Interviewer: The target is an SRPBCC domain-containing protein from Aestuariibaculum, possibly just one domain of it: MLQRVNFKVEISAEKSKVWEVLWGAETYPKWTKVFSEDSQVKTDWQEGSKALFVNGEGSGMVSRIYKRVTNEFMGIEHLGMLEKGIELPPDEKTKDWLGAKEDYTLTKVNGLTTLEVGLDTAEEYQLYFEKTFVEALQIVKELSENS

The starting design is a 72-residue minibinder: MAAFIAKMQLILEALHSGDDTLRRMARAMLEILRRIAESGGPDSEENRRARREFRRLYRRMLRYMRRRRRRR

The two are predicted to dock like this:
Amino acid sequence: MLQRVNFKVEISAEKSKVWEVLWGAETYPKWTKVFSEDSQVKTDWQEGSKALFVNGEGSGMVSRIYKRVTNEFMGIEHLGMLEKGIELPPDEKTKDWLGAKEDYTLTKVNGLTTLEVGLDTAEEYQLYFEKTFVEALQIVKELSENS
Amino acid sequence: MAAFIAKMQLILEALHSGDDTLRRMARAMLEILRRIAESGGPDSEENRRARREFRRLYRRMLRYMRRRRRRR
Repeated sequence: MLQRVNFKVEISAEKSKVWEVLWGAETYPKWTKVFSEDSQVKTDWQEGSKALFVNGEGSGMVSRIYKRVTNEFMGIEHLGMLEKGIELPPDEKTKDWLGAKEDYTLTKVNGLTTLEVGLDTAEEYQLYFEKTFVEALQIVKELSENS
Repeated sequence: MAAFIAKMQLILEALHSGDDTLRRMARAMLEILRRIAESGGPDSEENRRARREFRRLYRRMLRYMRRRRRRR
């Protein structure tokens, strides 16, 4: 059963700078490396587009950018799994993950940018993400404030 | 982050399988994730060691699952 976990960080930089750090080709791997050293993404980040997230073992996720408001919101929904570039058919074990969301929201509050992340995840992984996403978002903050 | 979610989904598949080897690997991997969460961040030697252990066990599990899936 999926549960929603949420994370928030305040960043002393413009929303557009934070947006560039989150989704830029050079910076995306820097902050996501906390989760996986060998992650790659193939997408144009446009609303409606497919996004292919692949690790170095050839496993991955087929996703879609279900909503994009530049400098404000990036919504990613996970549609299925990849093996060696091939989308796997859904089965009974993967049905619970279909439509799981990974949502990024930027707002300006009191002269700062607030980045909120909402993630649908299995209960078994809640503690892991509560610790590791904080680490990832600290990297986003540092990259945004120092360049 | 979704590439890591794919790993997590495979661990859950293994955990709920009817295969004792897969279930044991999945439980060990979940324990490693707990150790990572409790280890004080990516700069600690404990964290780095646990991440290396996770990577090794994940690769072993994946090879086992791929062989099992192609058996049919």

How does it sit?

Designer: All structures and outcomes here are computed, not measured. The binder's M1 and first helix lie among the target's F35, F53, M61, W97, Y125 and F129. Its second helix leans on target Y125 and Y128, while arginines on its third pair with target E37, E57 and E83.

Interviewer: Gain, loss or no change from K7R with R55Y?

Designer: A predicted loss. Binder K7 rests against target N55, and arginine adds a hydrogen bond to target S36 and salt bridges to D38 and E57. But tyrosine at 55 gives up the bridge to target E37. That may outweigh the additions, though the changes aren't separated. The start remains the incumbent.

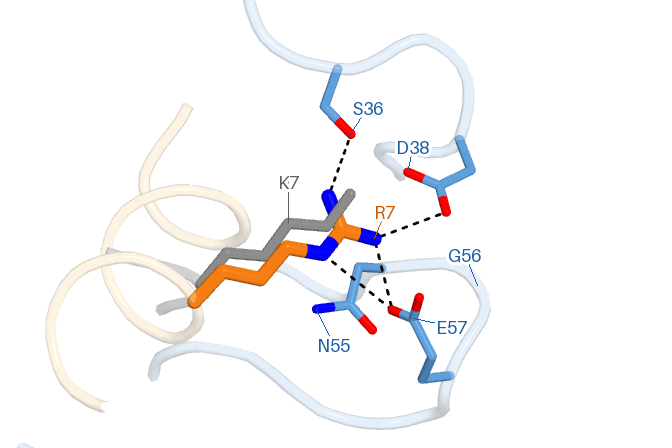
K7R near target S36, D38, N55 and E57, with the old side chain gray, the new one orange and target residues blue. These views use one predicted model apiece and draw its polar contacts as dashes; only those that persist from model to model count as bonds in the text.

Interviewer: Would L33W disrupt binding?

Designer: Yes, severely, by prediction. Binder L33 nestles against target Y125 and Y128, and with tryptophan the binder can't be placed reliably. The double ring is probably too bulky there.

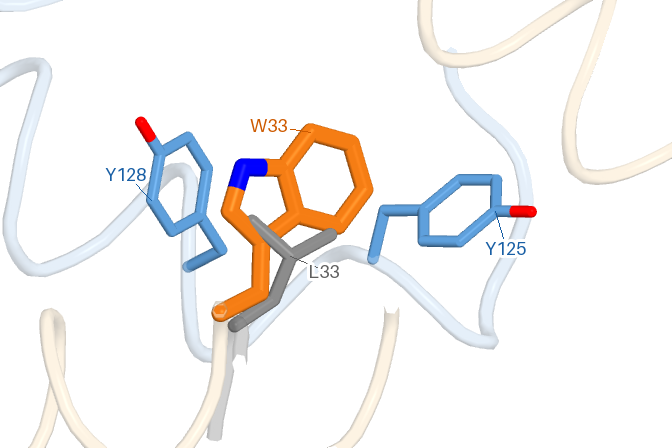
L33W with target Y125 and Y128.

Interviewer: Which way does E13D shift affinity?

Designer: Downward; predicted affinity drops. Binder E13 touches target K93 and sits near the like-charged D91. Aspartate forms a salt bridge to K93, but binder M8, L10 and L12 lose contact with target Y128, M81 and W97, respectively. Perhaps the shorter acid pairs up at the expense of the helix's seating.

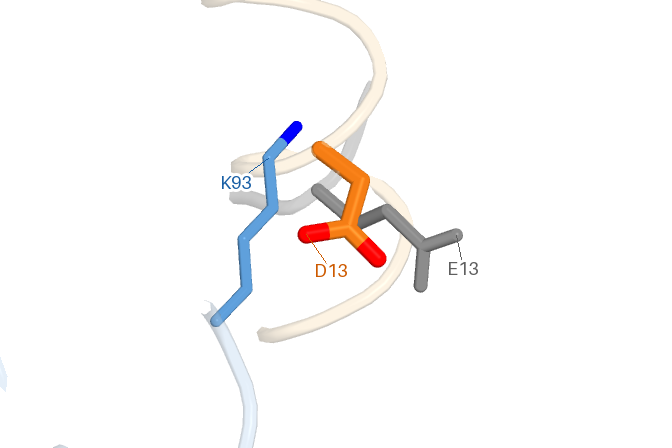
E13D with target K93.

Interviewer: Before I put M8F on the order sheet, does it hurt binding?

Designer: Yes, predicted binding suffers. Like methionine, phenylalanine meets target Y125, Y128 and F129 and keeps the backbone hydrogen bond to Y125. Yet binder A3, L10 and P42 lose contacts, so the rigid ring may nudge the binder out of position.

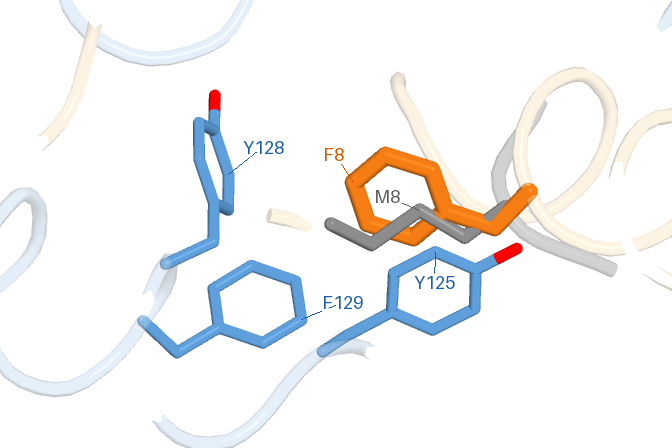
M8F among target Y125, Y128 and F129.

Interviewer: How should the E13V mutant rank against the incumbent?

Designer: Level in the prediction, so the incumbent stays. Valine still touches target K93 and removes the charge near D91, while binder Q9 loses its hydrogen bond to target W97. An acid seems unnecessary here.

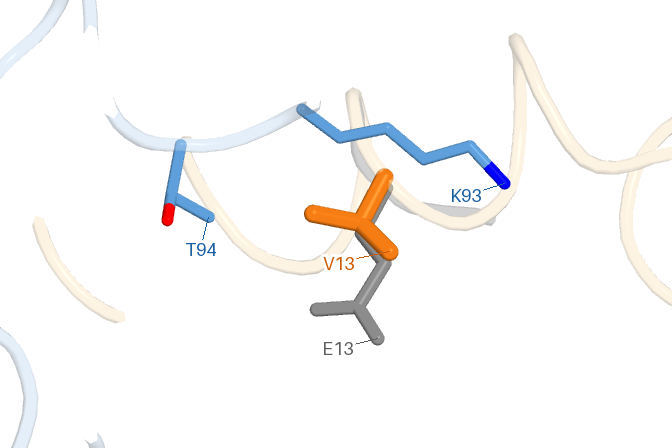
E13V with target K93 and T94.

Interviewer: Does the mutant with A2N and L30I hold on more tightly?

Designer: Seemingly not; its modelled grip loosens. Asparagine keeps alanine's contact with target F53 but loses M61, and isoleucine shifts from target Y125 to E124. Binder I5 and Q9 also lose interactions with target W97. Either change could be responsible.

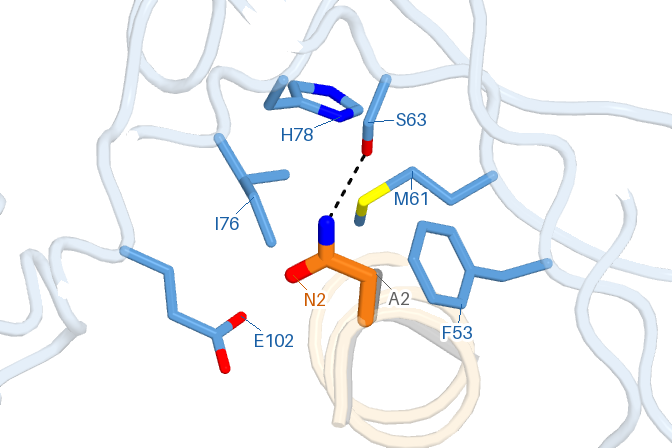
A2N near target F53, M61, H78 and E102.

Interviewer: Gain, loss or no change from F4I?

Designer: No predicted change, and it isn't kept. Isoleucine retains target F35 and F129 but lacks the ring's reach to S36 and Y128. A smaller hydrophobic side chain appears sufficient.

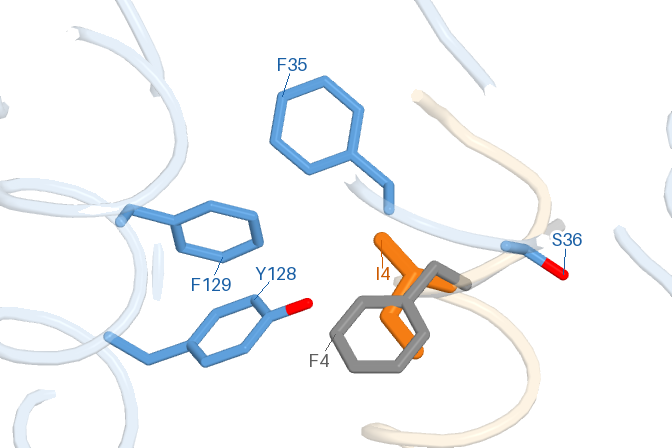
F4I with target F35, S36, Y128 and F129.

Interviewer: Would P42Y disrupt binding?

Designer: No, it is predicted to enhance it. Proline in this binder loop touches only target E135. Tyrosine lies against target K33, V34 and E37, with a hydrogen bond to E37 and another from its backbone to E135. Binder R51 trades its bond to target V34's backbone for a salt bridge with E37. A ring with a polar tip plausibly suits this partly charged patch. This is the new incumbent.

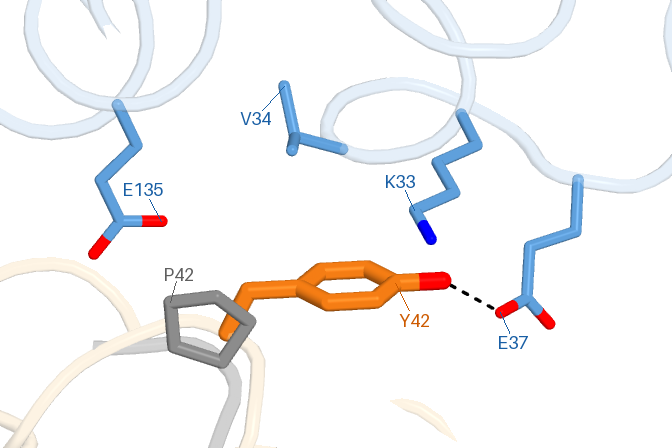
P42Y with target K33, V34, E37 and E135.

Interviewer: Predict the direction for A3L with L30S.

Designer: Sharply downward in predicted affinity. Alanine at 3 fits against target F53, V54 and N55, and leucine also reaches S36, S39 and G60. Serine at 30 largely abandons target E124 and Y125, and binder M8 loses its backbone bond to Y125. Crowding at 3, lost hydrophobic cover at 30, or both could explain it.

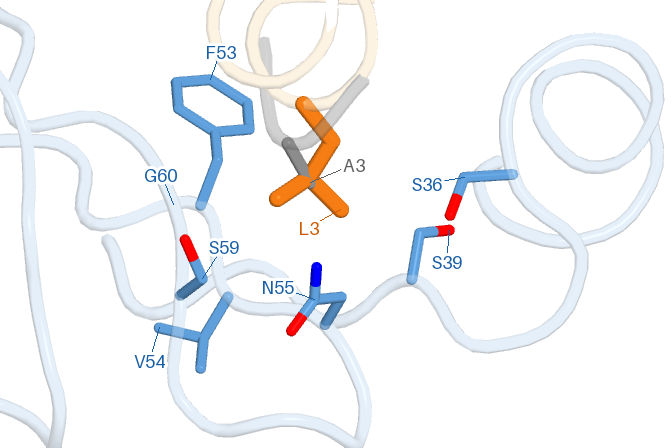
A3L near target S36, S39, F53, V54, N55 and G60.

Interviewer: Before I order I5Y, does it hurt?

Designer: No, it's predicted to be essentially neutral. Tyrosine keeps isoleucine's contacts with target M61, H78 and W97, adds L119 and hydrogen-bonds to D120's backbone. There seems to be room for it, but the incumbent stays.

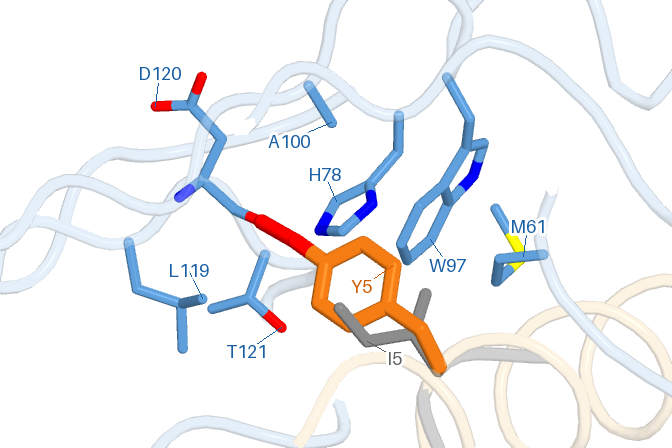
I5Y with target M61, H78, W97, L119 and D120.

Interviewer: Where should I36L rank?

Designer: Level with the incumbent, as computed, and not adopted. Both isomers rest against target Y128. The binder gains hydrogen bonds to target K131 from positions 36, 39 and 40, while binder Y58 loses one to target S59.

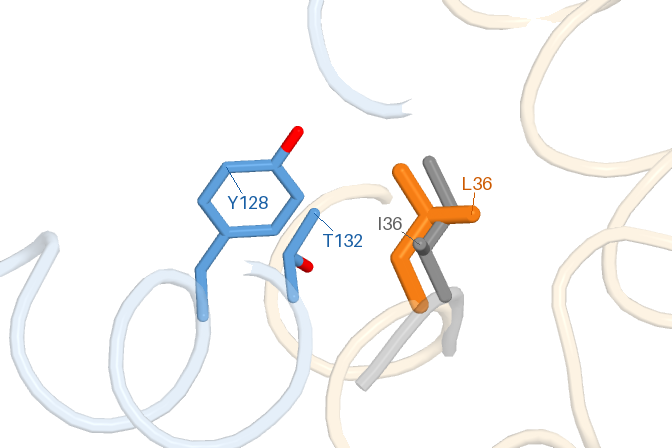
I36L with target Y128 and T132.

Interviewer: Does R51H with R59A hold on more tightly?

Designer: Seemingly not; the predicted grip weakens. These third-helix arginines form salt bridges to target E37 and E57, respectively, and their shorter replacements hardly reach the target. Binder Y42 also loses its hydrogen bond to target E37. Lost charge pairing is a likely cause, though I can't divide the blame.

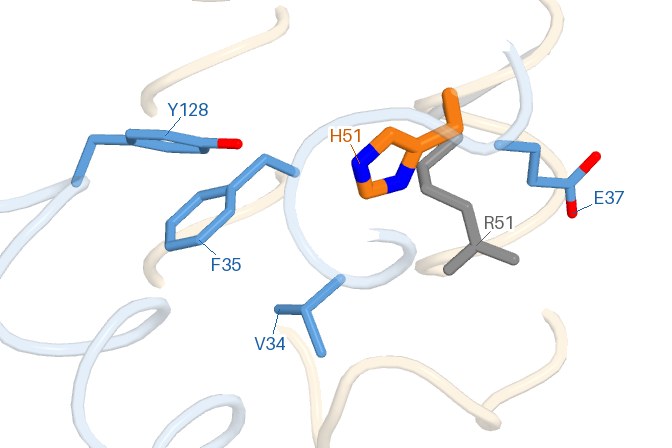
R51H near target V34, F35, E37 and Y128.

Interviewer: Gain, loss or no change from M8L?

Designer: A predicted gain. Leucine keeps target Y125 and F129 and the backbone bond to Y125, while letting go of Y128. Binder A6 now meets target M81. A compact aliphatic side chain may fit among these rings better than methionine or phenylalanine. M8L joins P42Y in the incumbent.

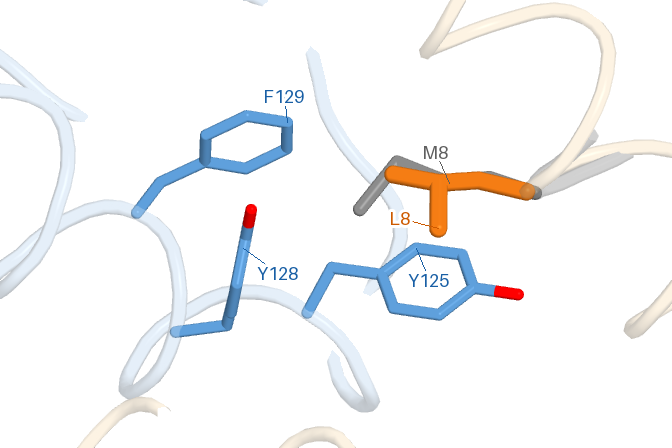
M8L among target Y125, Y128 and F129.

Interviewer: Would A2G with I5Y disrupt binding?

Designer: No, predicted binding improves, and both are carried forward. Glycine mostly gives up alanine's contacts with target F53 and M61. Tyrosine keeps target M61, exchanges W97 for H78 and A100, and bonds to D120's backbone. Binder M1 gains a backbone bond to target E102, and binder R69 a salt bridge to target E83. Glycine might make room for the ring, but it never appears alone, and the neutral I5Y mutant lacks M8L, so neither change can claim the credit.

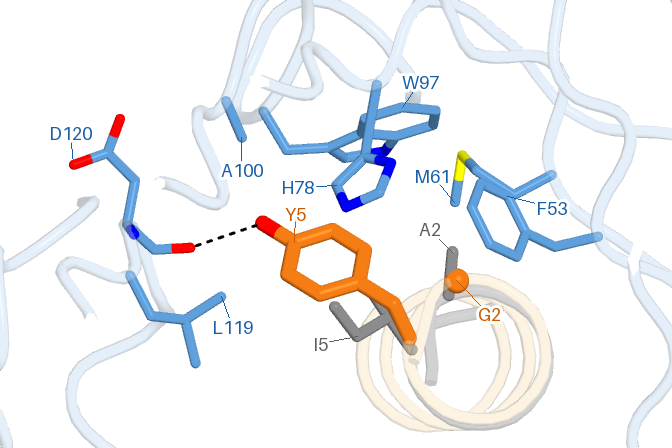
I5Y and A2G with target F53, M61, H78, W97, A100 and D120.

Interviewer: Which way does L8H shift affinity?

Designer: Steeply downward, by prediction. Histidine keeps leucine's contacts and adds target Y128, while binder Y5, R66 and R69 lose interactions. Burying a polar ring among aromatic side chains probably costs more than the added contact returns.

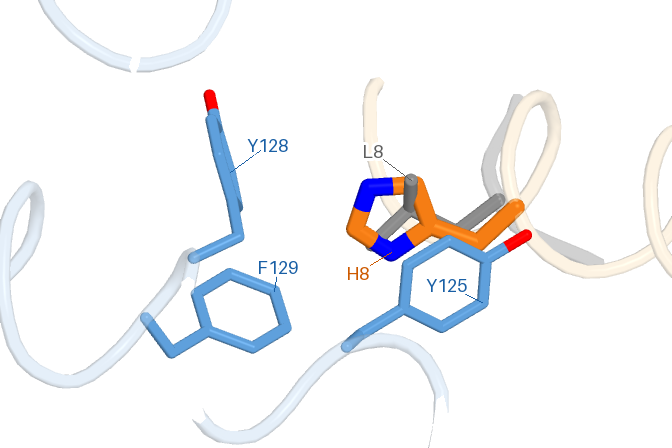
L8H among target Y125, Y128 and F129.

Interviewer: Before S39A goes on the order sheet, does it hurt?

Designer: No, it's computed as neutral, and the incumbent stands. The binder's loop serine has no lasting target contact. With alanine, the backbone at 36, 39 and 40 hydrogen-bonds to target K131. As with I36L, these bonds bring no evident benefit, perhaps because water serves lysine just as well.

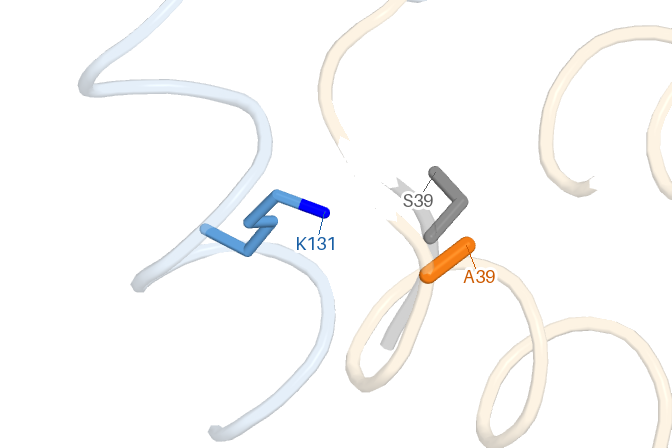
S39A with target K131.

Interviewer: How should E31D rank?

Designer: Level in the prediction, and not kept. Neither acid at this second-helix position makes steady contact with the target, so shortening it presumably matters little.

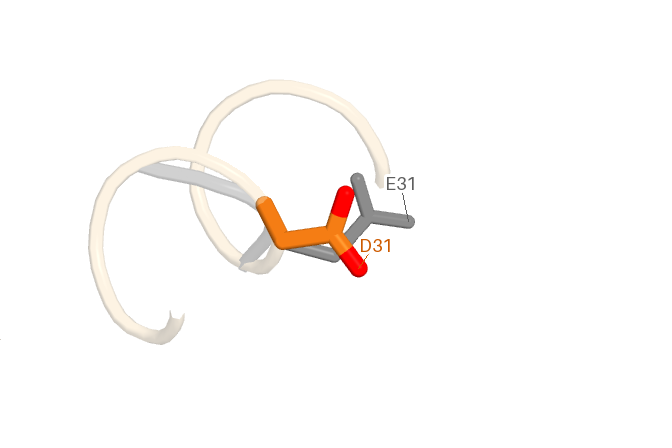
E31D, with no target residue close enough to draw.

Interviewer: Does I11T with S39A hold on more tightly?

Designer: Seemingly not; the modelled grip stays similar, so neither is adopted. Isoleucine and threonine at 11 both merely graze target Y125. The backbone bonds to target K131 reappear, and binder Y42 adds one to target K33's backbone, without apparent reward.

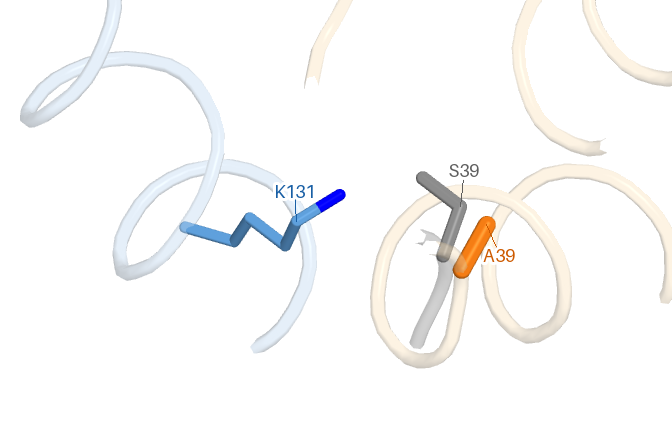
S39A beside target K131.

Interviewer: Gain, loss or no change from R69Y?

Designer: No predicted change, and the incumbent stays. Tyrosine gives up the salt bridge to target E83 and finds no steady partner, while binder R70 no longer sits near the like-charged target K84. Those effects may cancel.

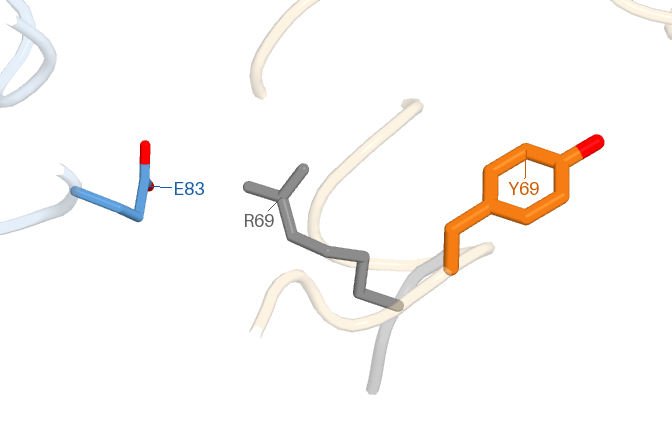
R69Y with target E83.

Interviewer: Which design comes out best overall?

Designer: The one carrying A2G, I5Y, M8L and P42Y, predicted to bind far better than the start, with a confidently modelled interface: MGAFYAKLQLILEALHSGDDTLRRMARAMLEILRRIAESGGYDSEENRRARREFRRLYRRMLRYMRRRRRRR

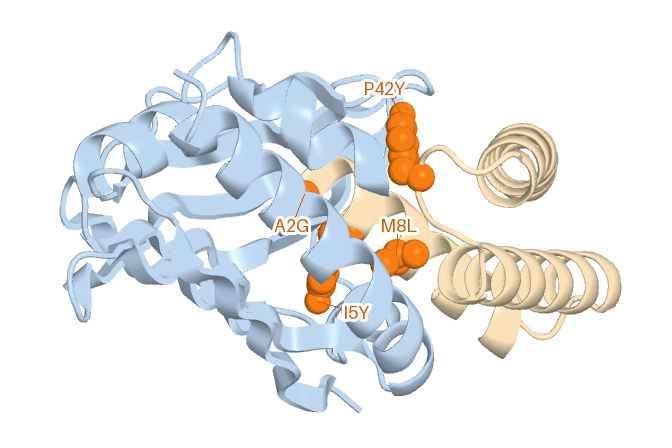
The final complex, with the target pale blue, the binder pale orange and side chains that differ from the start as orange spheres.

Interviewer: What does this target want from a binder?

Designer: The predictions favor a hydrophobic core of binder M1, F4, L8, L30 and L33 against the target's aromatic residues F35, Y125, Y128 and F129. Leucine does best among the residues tried at 8, while 4 also accepts isoleucine. They favor tyrosine at 5 together with glycine at 2, near target M61 and H78, and tyrosine at 42 against target K33, V34 and E37.

They disfavor rings at 8, especially histidine, as well as tryptophan at 33 and aspartate at 13. Paired changes suggest, less firmly, keeping alanine at 3, leucine at 30 and the arginines at 51, 55 and 59 near target E37 and E57. Binder positions 11, 31, 36, 39 and 69 tolerate the changes tried. Extra hydrogen bonds or salt bridges don't reliably raise predicted affinity, so avoid pursuing them at the expense of the hydrophobic fit.